The binder covered a largely nonpolar surface of an antirestriction protein from Serratia, where a helical face met several strands, with acidic side chains and short loops around the margins.

Target sequence: MVNLVNDEDRLSFWLQHFGDIPQWLHLESPIFSWLNLLCKDYHGDYWKFYTLSNGGAFIIPSAEGEYTLFNALNGNSATVGHEAAGIIACLITYSHHACRTECDAIMRIID

Starting design, a minibinder of 77 residues: QFSFLFKFLKEIFEEIIDYFKSTDDPEEARKFLEELIKKYSPPISLPLKLLELFFEYSGKNPGKIADVLEKFIKLLY

A model of the two together, with the target as the first chain:
């Protein structure tokens, strides 16, 4: 069952659901930064936090409507709704985090 | 090293896209994701758990998962 998280529980949210993930404290802020980077017209928003009863979490910007995401490095764009925009930002963040912490776990030089 | 692991994740996501486009059965789609999550340990399973959460949020709609992954791949790769 998917549940909306109370704003007052936001700090405990990341620890509760991702406490066993290395560097979990670094999960939230990059999500916002990625949407700011990809969406020119996005200027900040209140985000809704969702969990499943079996653990895990994602966040979605509250402003409904279309988000045009653009990656200047490859020139590709996609127009999506606010839910997909949030999920894409989470996917980027979670995927980058997984790769970075997996590299750290196998003791590789990071540069 | 980042590009190797990031490219590895792309291949997993493409496998999910192909399967979710070919199935109409939400329970089979859910099982597919759960088997992938079991196959990979944290932190590699982290984005897979996100897709499982979104699948439940979307009303167990495999098409929505495939669509968001296609757009993610288009934007990032």
């Amino acid at each position: 069952m998917v549940n909306l998280v109370n704003d007052e529980d936001r700090l405990s949210f990341w620890l509760q659901h991702f406490g066993d993930i290395p560097q979990w404290l670094h999960l939230e802020s990059p999500i916002f930064s990625w949407l700011n980077l990809l969406c020119k017209d996005y200027h900040g928003d209140y985000w809704k936090f969702y969990t499943l009863s079996n653990g895990g979490a994602f966040i979605i910007p509250s402003a409904e409507g279309e988000y045009t995401l653009f990656n200047a490095l490859n020139g590709n764009s996609a127009t999506v709704g606010h839910e997909a925009a949030g999920i894409i930002a989470c996917l980027i963040t979670y995927s980058h985090h997984a790769c970075r912490t997996e590299c750290d776990a196998i003791m590789r030089i990071i540069d | 090293q980042f590009s190797f692991l990031f490219k590895f994740l792309k291949e997993i996501f493409e496998e999910i896209i192909d399967y979710f486009k070919s199935t109409d059965d939400p329970e089979e789609a859910r099982k597919f994701l759960e088997e992938l999550i079991k196959k990979y340990s944290p932190p590699i399973s982290l984005p897979l758990k996100l897709l499982e959460l979104f699948f439940e949020y979307s009303g167990k709609n495999p098409g929505k998962i495939a669509d968001v992954l296609e757009k993610f791949i288009k934007l990032l790769y």

Every structure and outcome here was computed, so each verdict describes how good an interface was predicted to be, with no experiment behind it.

Binder helix 3 lay across the middle of the site, over target F58, I87, L91 and Y94. Helix 1 rested near target C99, while helix 4 covered target I88 and I92 and hydrogen-bonded to target N71, N74, N76 and S77. Each mutant was made from the incumbent, the best design at that point, and compared with it. Edit positions always refer to the binder.

L to K at position 46 and Y to K at position 57, both in helix 3, were together predicted to be beneficial. Binder K46 kept the leucine's contact with target F18 and gave up Y94, but reached I21, the H17 backbone and D20, with which it formed a salt bridge. Binder K57 still lay against target V2, Y50 and F58, and turned a hydrogen bond to E83 into a salt bridge. Lysine plausibly suited these sites because its chain can cross nonpolar surface and end at an acid, though neither edit was isolated. This mutant became the incumbent.

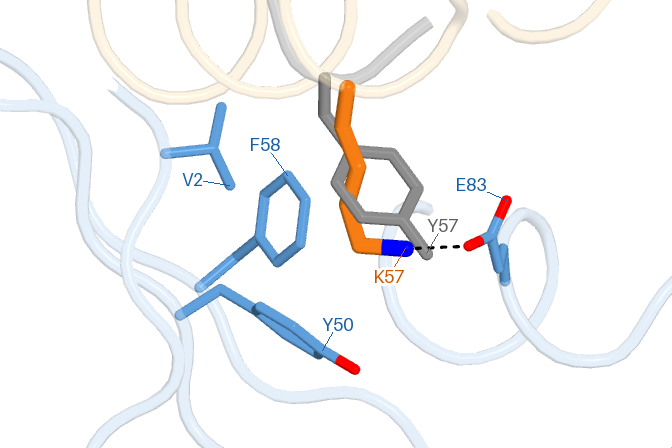
Y to K at position 57 beside target V2, Y50, F58 and E83, with the old side chain gray, the new one orange and target residues blue. Throughout, dashed lines are the polar contacts of just the one model drawn; the text counts only contacts that most of the models share.

For Y to L at position 40 with L to I at position 50, the predicted effect was negative. Loop position 40 had no stable contact with the target either way, and isoleucine in helix 3 met target F58, C90, L91 and Y94 just as leucine had. The contacts offered no clear explanation, and both edits were dropped.

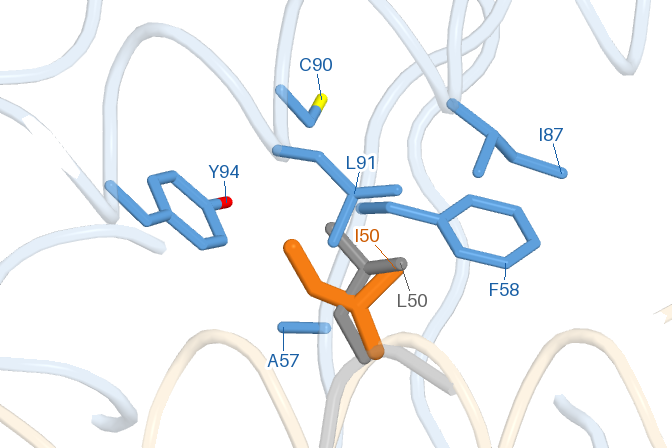
L to I at position 50, with target F58, C90, L91 and Y94.

F to Y at position 6 and K to R at position 57 were predicted to be neutral as a pair. In helix 1, the ring's contact moved from target S95 to C99. Arginine preserved the salt bridge to target E83 and added a hydrogen bond to Y50, without net benefit. The incumbent stayed.

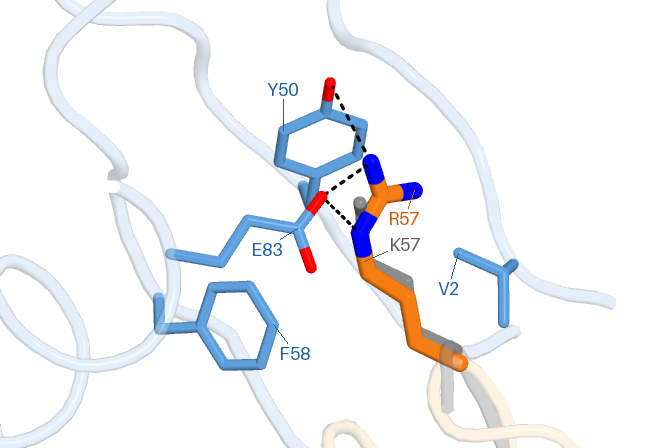
K to R at position 57, among target V2, Y50, F58 and E83.

P to I at position 47, combined with F to E at position 72, left the prediction essentially unchanged and was not kept. Isoleucine in helix 3 retained target Y94 and added S95. In helix 4, glutamate touched the same target I88, L91 and I92 as phenylalanine; why a charge was tolerated there was unclear.

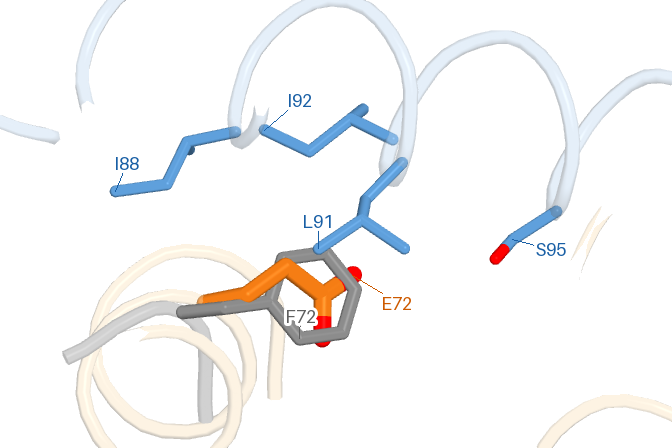
F to E at position 72, near target I88, L91, I92 and S95.

L to E at position 51 was predicted to be strongly deleterious. The helix 3 leucine had rested on target L91, whereas glutamate found no lasting partner. Losing that packing and bringing a charge near the nonpolar center probably accounted for the cost. Leucine was retained.

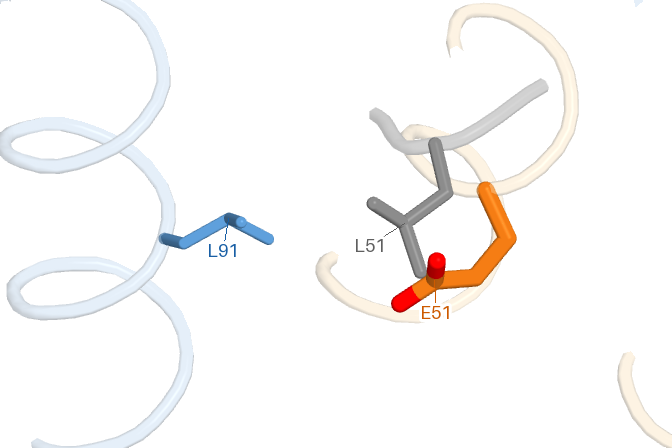
L to E at position 51, with target L91.

L to A at position 53 had a positive predicted effect. This helix 3 leucine had spread over target V2, Y50, T51, L52, G56, A57 and F58, of which alanine kept only L52, G56 and F58. Meanwhile binder L50 and V68 gained target I87, suggesting that less bulk against the strands let the binder settle better. The edit entered the incumbent.

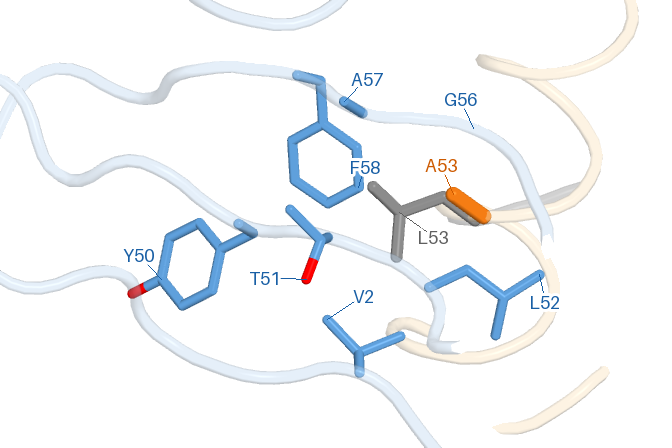
L to A at position 53, facing target Y50, L52, G56 and F58.

K to Y at position 46 was predicted to be deleterious. Tyrosine still touched target F18 and I21, but made only a hydrogen bond to D20 in place of the salt bridge, and lost the bond to the H17 backbone. Lysine's charged tip appeared to matter, and it stayed.

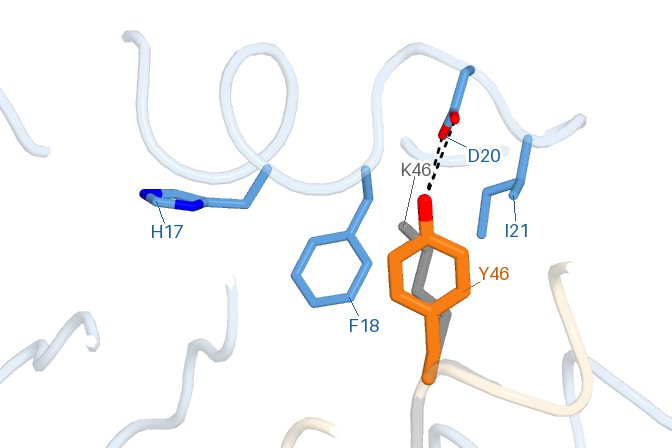
K to Y at position 46, beside target H17, F18, D20 and I21.

At the binder's amino terminus, Q to N at position 1 and F to Y at position 2 were predicted to be neutral. Either first residue only grazed target C103. Tyrosine kept target C99 and R100, reached C103 and hydrogen-bonded to H96, to no evident advantage. Neither edit was adopted.

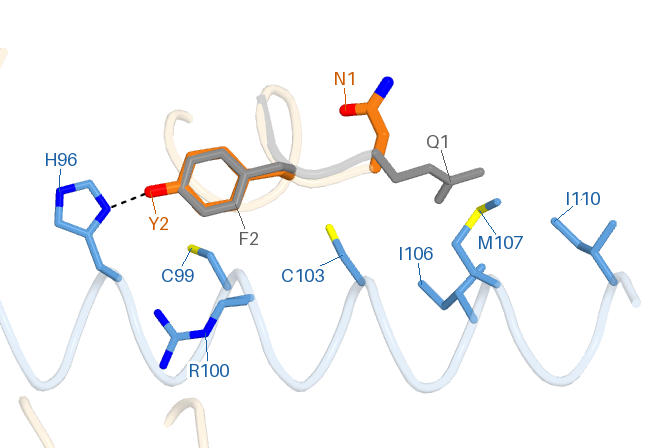
Q to N at position 1 and F to Y at position 2, with target H96, C99, R100 and C103.

With A to M at position 53, the predicted effect was large and negative. Methionine added target A57 to alanine's contacts, but binder E52 and E56 both lost target L52. As with leucine, a long side chain may have propped helix 3 away from the strands. Alanine remained.

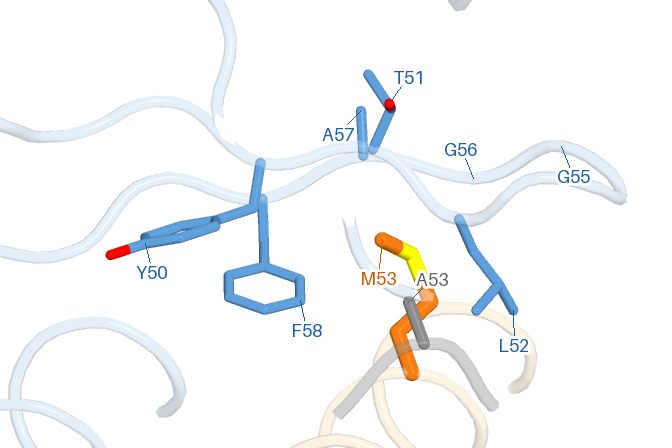
A to M at position 53, facing target L52, G56, A57 and F58.

L to A at position 50 and L to I at position 51 were jointly predicted to be beneficial. Alanine surrendered target F58, I87, C90 and L91, keeping only Y94, while isoleucine maintained the packing on target L91. Binder F54 gained target E83, and binder V68 shifted from target I87 to A84 and I88. The helices may have reseated, though credit could not be divided between the edits. Both were carried forward.

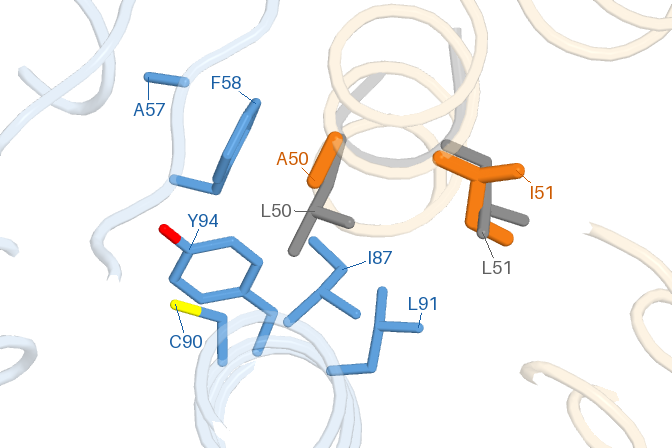
L to A at position 50 and L to I at position 51, over target F58, I87, C90, L91 and Y94.

The mutant carrying E to Q at position 34 and P to S at position 43 was predicted to be neutral and was set aside. Position 34, in helix 2, lost a marginal contact with target N54. Serine at the start of helix 3 kept target A98 and E102 but lost I21, perhaps offset by a new hydrogen bond from binder S41 to target E102.

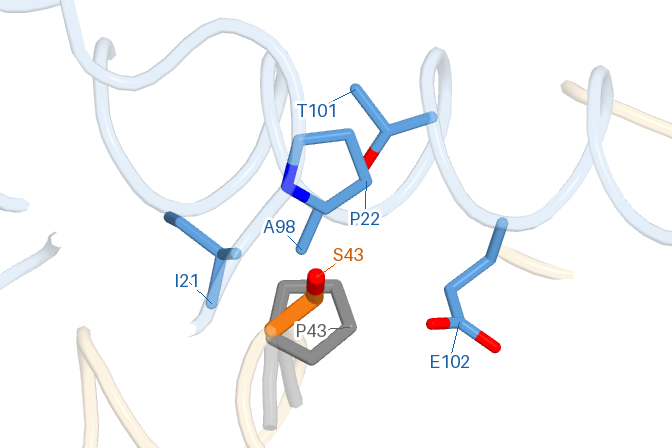
P to S at position 43, near target I21, A98 and E102.

A negative effect was predicted for L to Y at position 5 with E to K at position 56. In helix 1, tyrosine kept target C99 and E102 and exchanged C103 for I106. In helix 3, lysine touched target L52 as glutamate had. Either the larger ring or the charge reversal could have been responsible, and the incumbent stood.

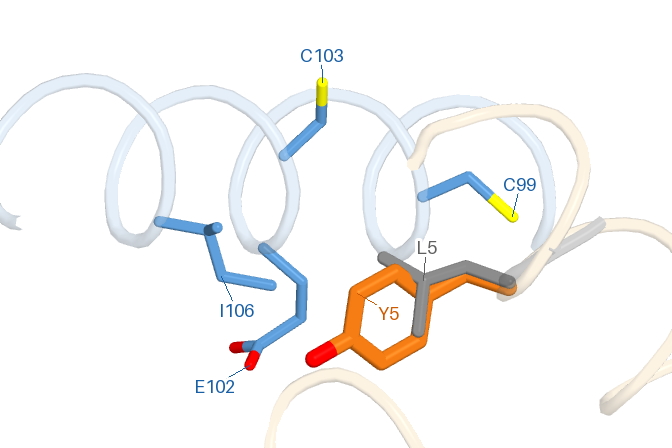
L to Y at position 5, with target C99, E102, C103 and I106.

F to Y at position 54 made no appreciable predicted difference. Both rings reached from helix 3 to target F58, E83 and I87, and the hydroxyl gained no hydrogen bond to the target. Phenylalanine was kept.

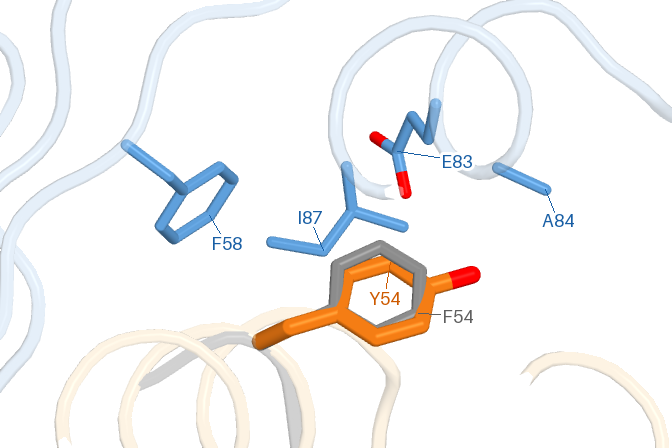
F to Y at position 54, among target F58, E83, A84 and I87.

P to Q at position 42 and L to F at position 69 were predicted to be strongly deleterious, and were discarded. The loop glutamine hydrogen-bonded to target D20 and added I21, while phenylalanine in helix 4 pressed on target L91, which leucine had only brushed. These gains did not explain the result; lost loop rigidity or crowding by the ring were possible causes.

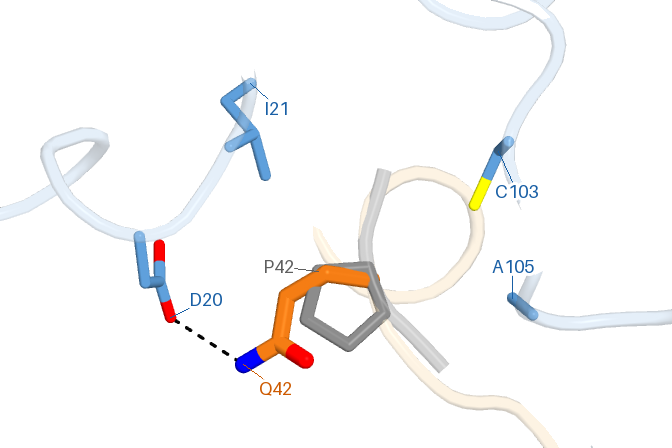
P to Q at position 42, with target D20 and I21.

On its own, F to Y at position 2 was predicted to be neutral. The hydrogen bond to target H96 and the contact with C103 reappeared, but the bond may only have replaced one with water. The incumbent was unchanged.

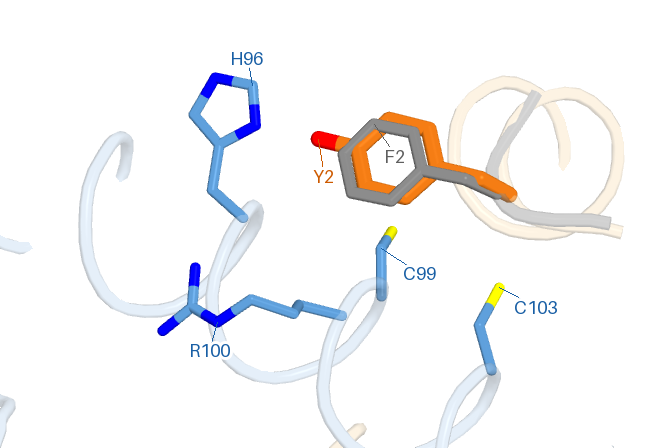
F to Y at position 2, beside target H96, C99, R100 and C103.

The predicted effect of K to M at position 57 was negligible, so lysine stayed. Methionine lay against target V2, Y50, F58 and E83 without a salt bridge, which suggested that the charge was dispensable when a long chain covered this patch.

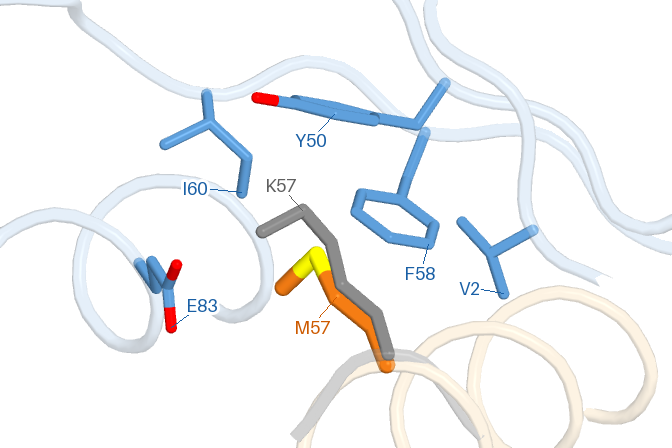
K to M at position 57, with target V2, Y50, F58 and E83.

E to D at position 52 was predicted to be neutral and was not taken forward. The shorter acid in helix 3 traded packing on target L52 for a hydrogen bond to N54, apparently an even exchange.

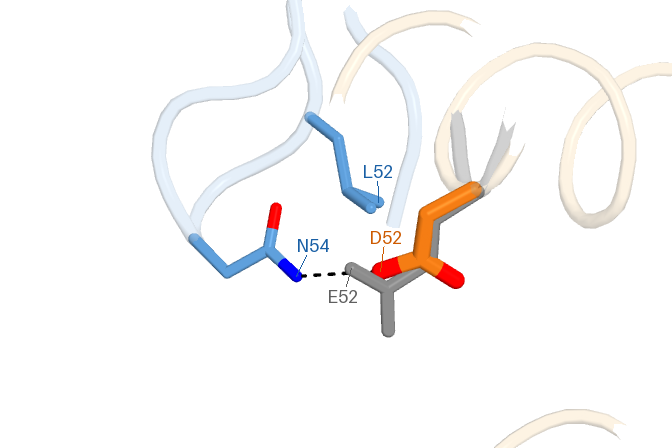
E to D at position 52, near target L52 and N54.

I to E at position 44 and F to L at position 54, both in helix 3, had a negative predicted effect. Where isoleucine had skimmed target A98 and E102, glutamate put a like charge close to E102. Leucine kept target I87 but lost the ring's contacts with F58 and E83, and helix 1 also changed partners. Repulsion, reduced packing or both could have contributed, and neither edit was kept.

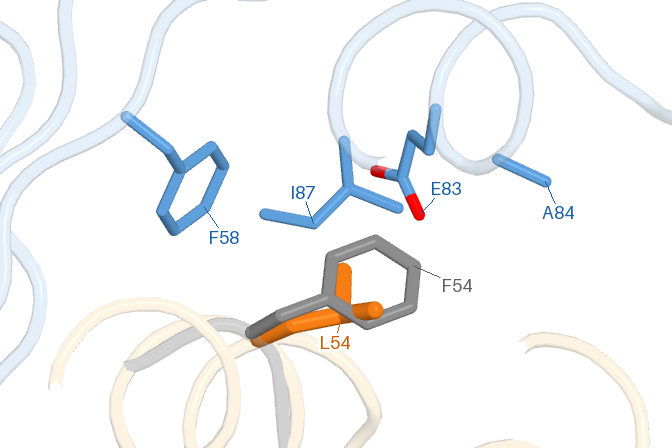
F to L at position 54, over target F58, E83, A84 and I87.

The best design overall carried L to K at position 46, L to A at position 50, L to I at position 51, L to A at position 53 and Y to K at position 57. It was predicted to be far better than the start, and its interface was modelled with confidence.

Final sequence: QFSFLFKFLKEIFEEIIDYFKSTDDPEEARKFLEELIKKYSPPISKPLKAIEAFFEKSGKNPGKIADVLEKFIKLLY

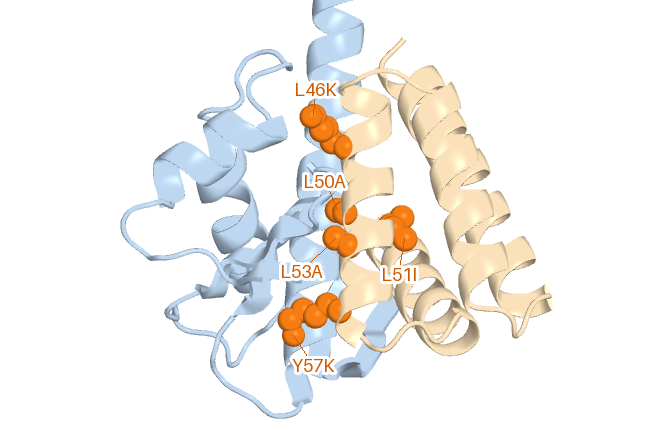
The whole final complex, with the target pale blue, the binder pale orange and side chains that differ from the start as orange spheres.

Against this target, the predictions favored a central helix mixing small side chains with well-placed larger ones. They preferred alanine at binder position 53, against the target strands, and alanine at 50 paired with isoleucine at 51, over target Y94 and L91. They also favored lysine at 46, reaching target D20 and the H17 backbone. Position 54 did equally well with phenylalanine or tyrosine on target F58 and I87, and position 57 accepted a long chain, either positive or uncharged. On the flanks, binder F2, L5, F6 and L9 covered the area around target C99, while binder V68, F72, L75 and L76 covered target I88 and I92; no mutant with edits in those helices brought a predicted gain.

The predictions disfavored long side chains at 53, an acid at 51 and tyrosine in place of lysine at 46. With less certainty, because the edits came in pairs, they argued against glutamine at 42 with phenylalanine at 69, an acid at 44 with leucine at 54, leucine at 40 with isoleucine at 50, and tyrosine at 5 with lysine at 56. Extra contacts and hydrogen bonds were by themselves a poor guide to predicted binding.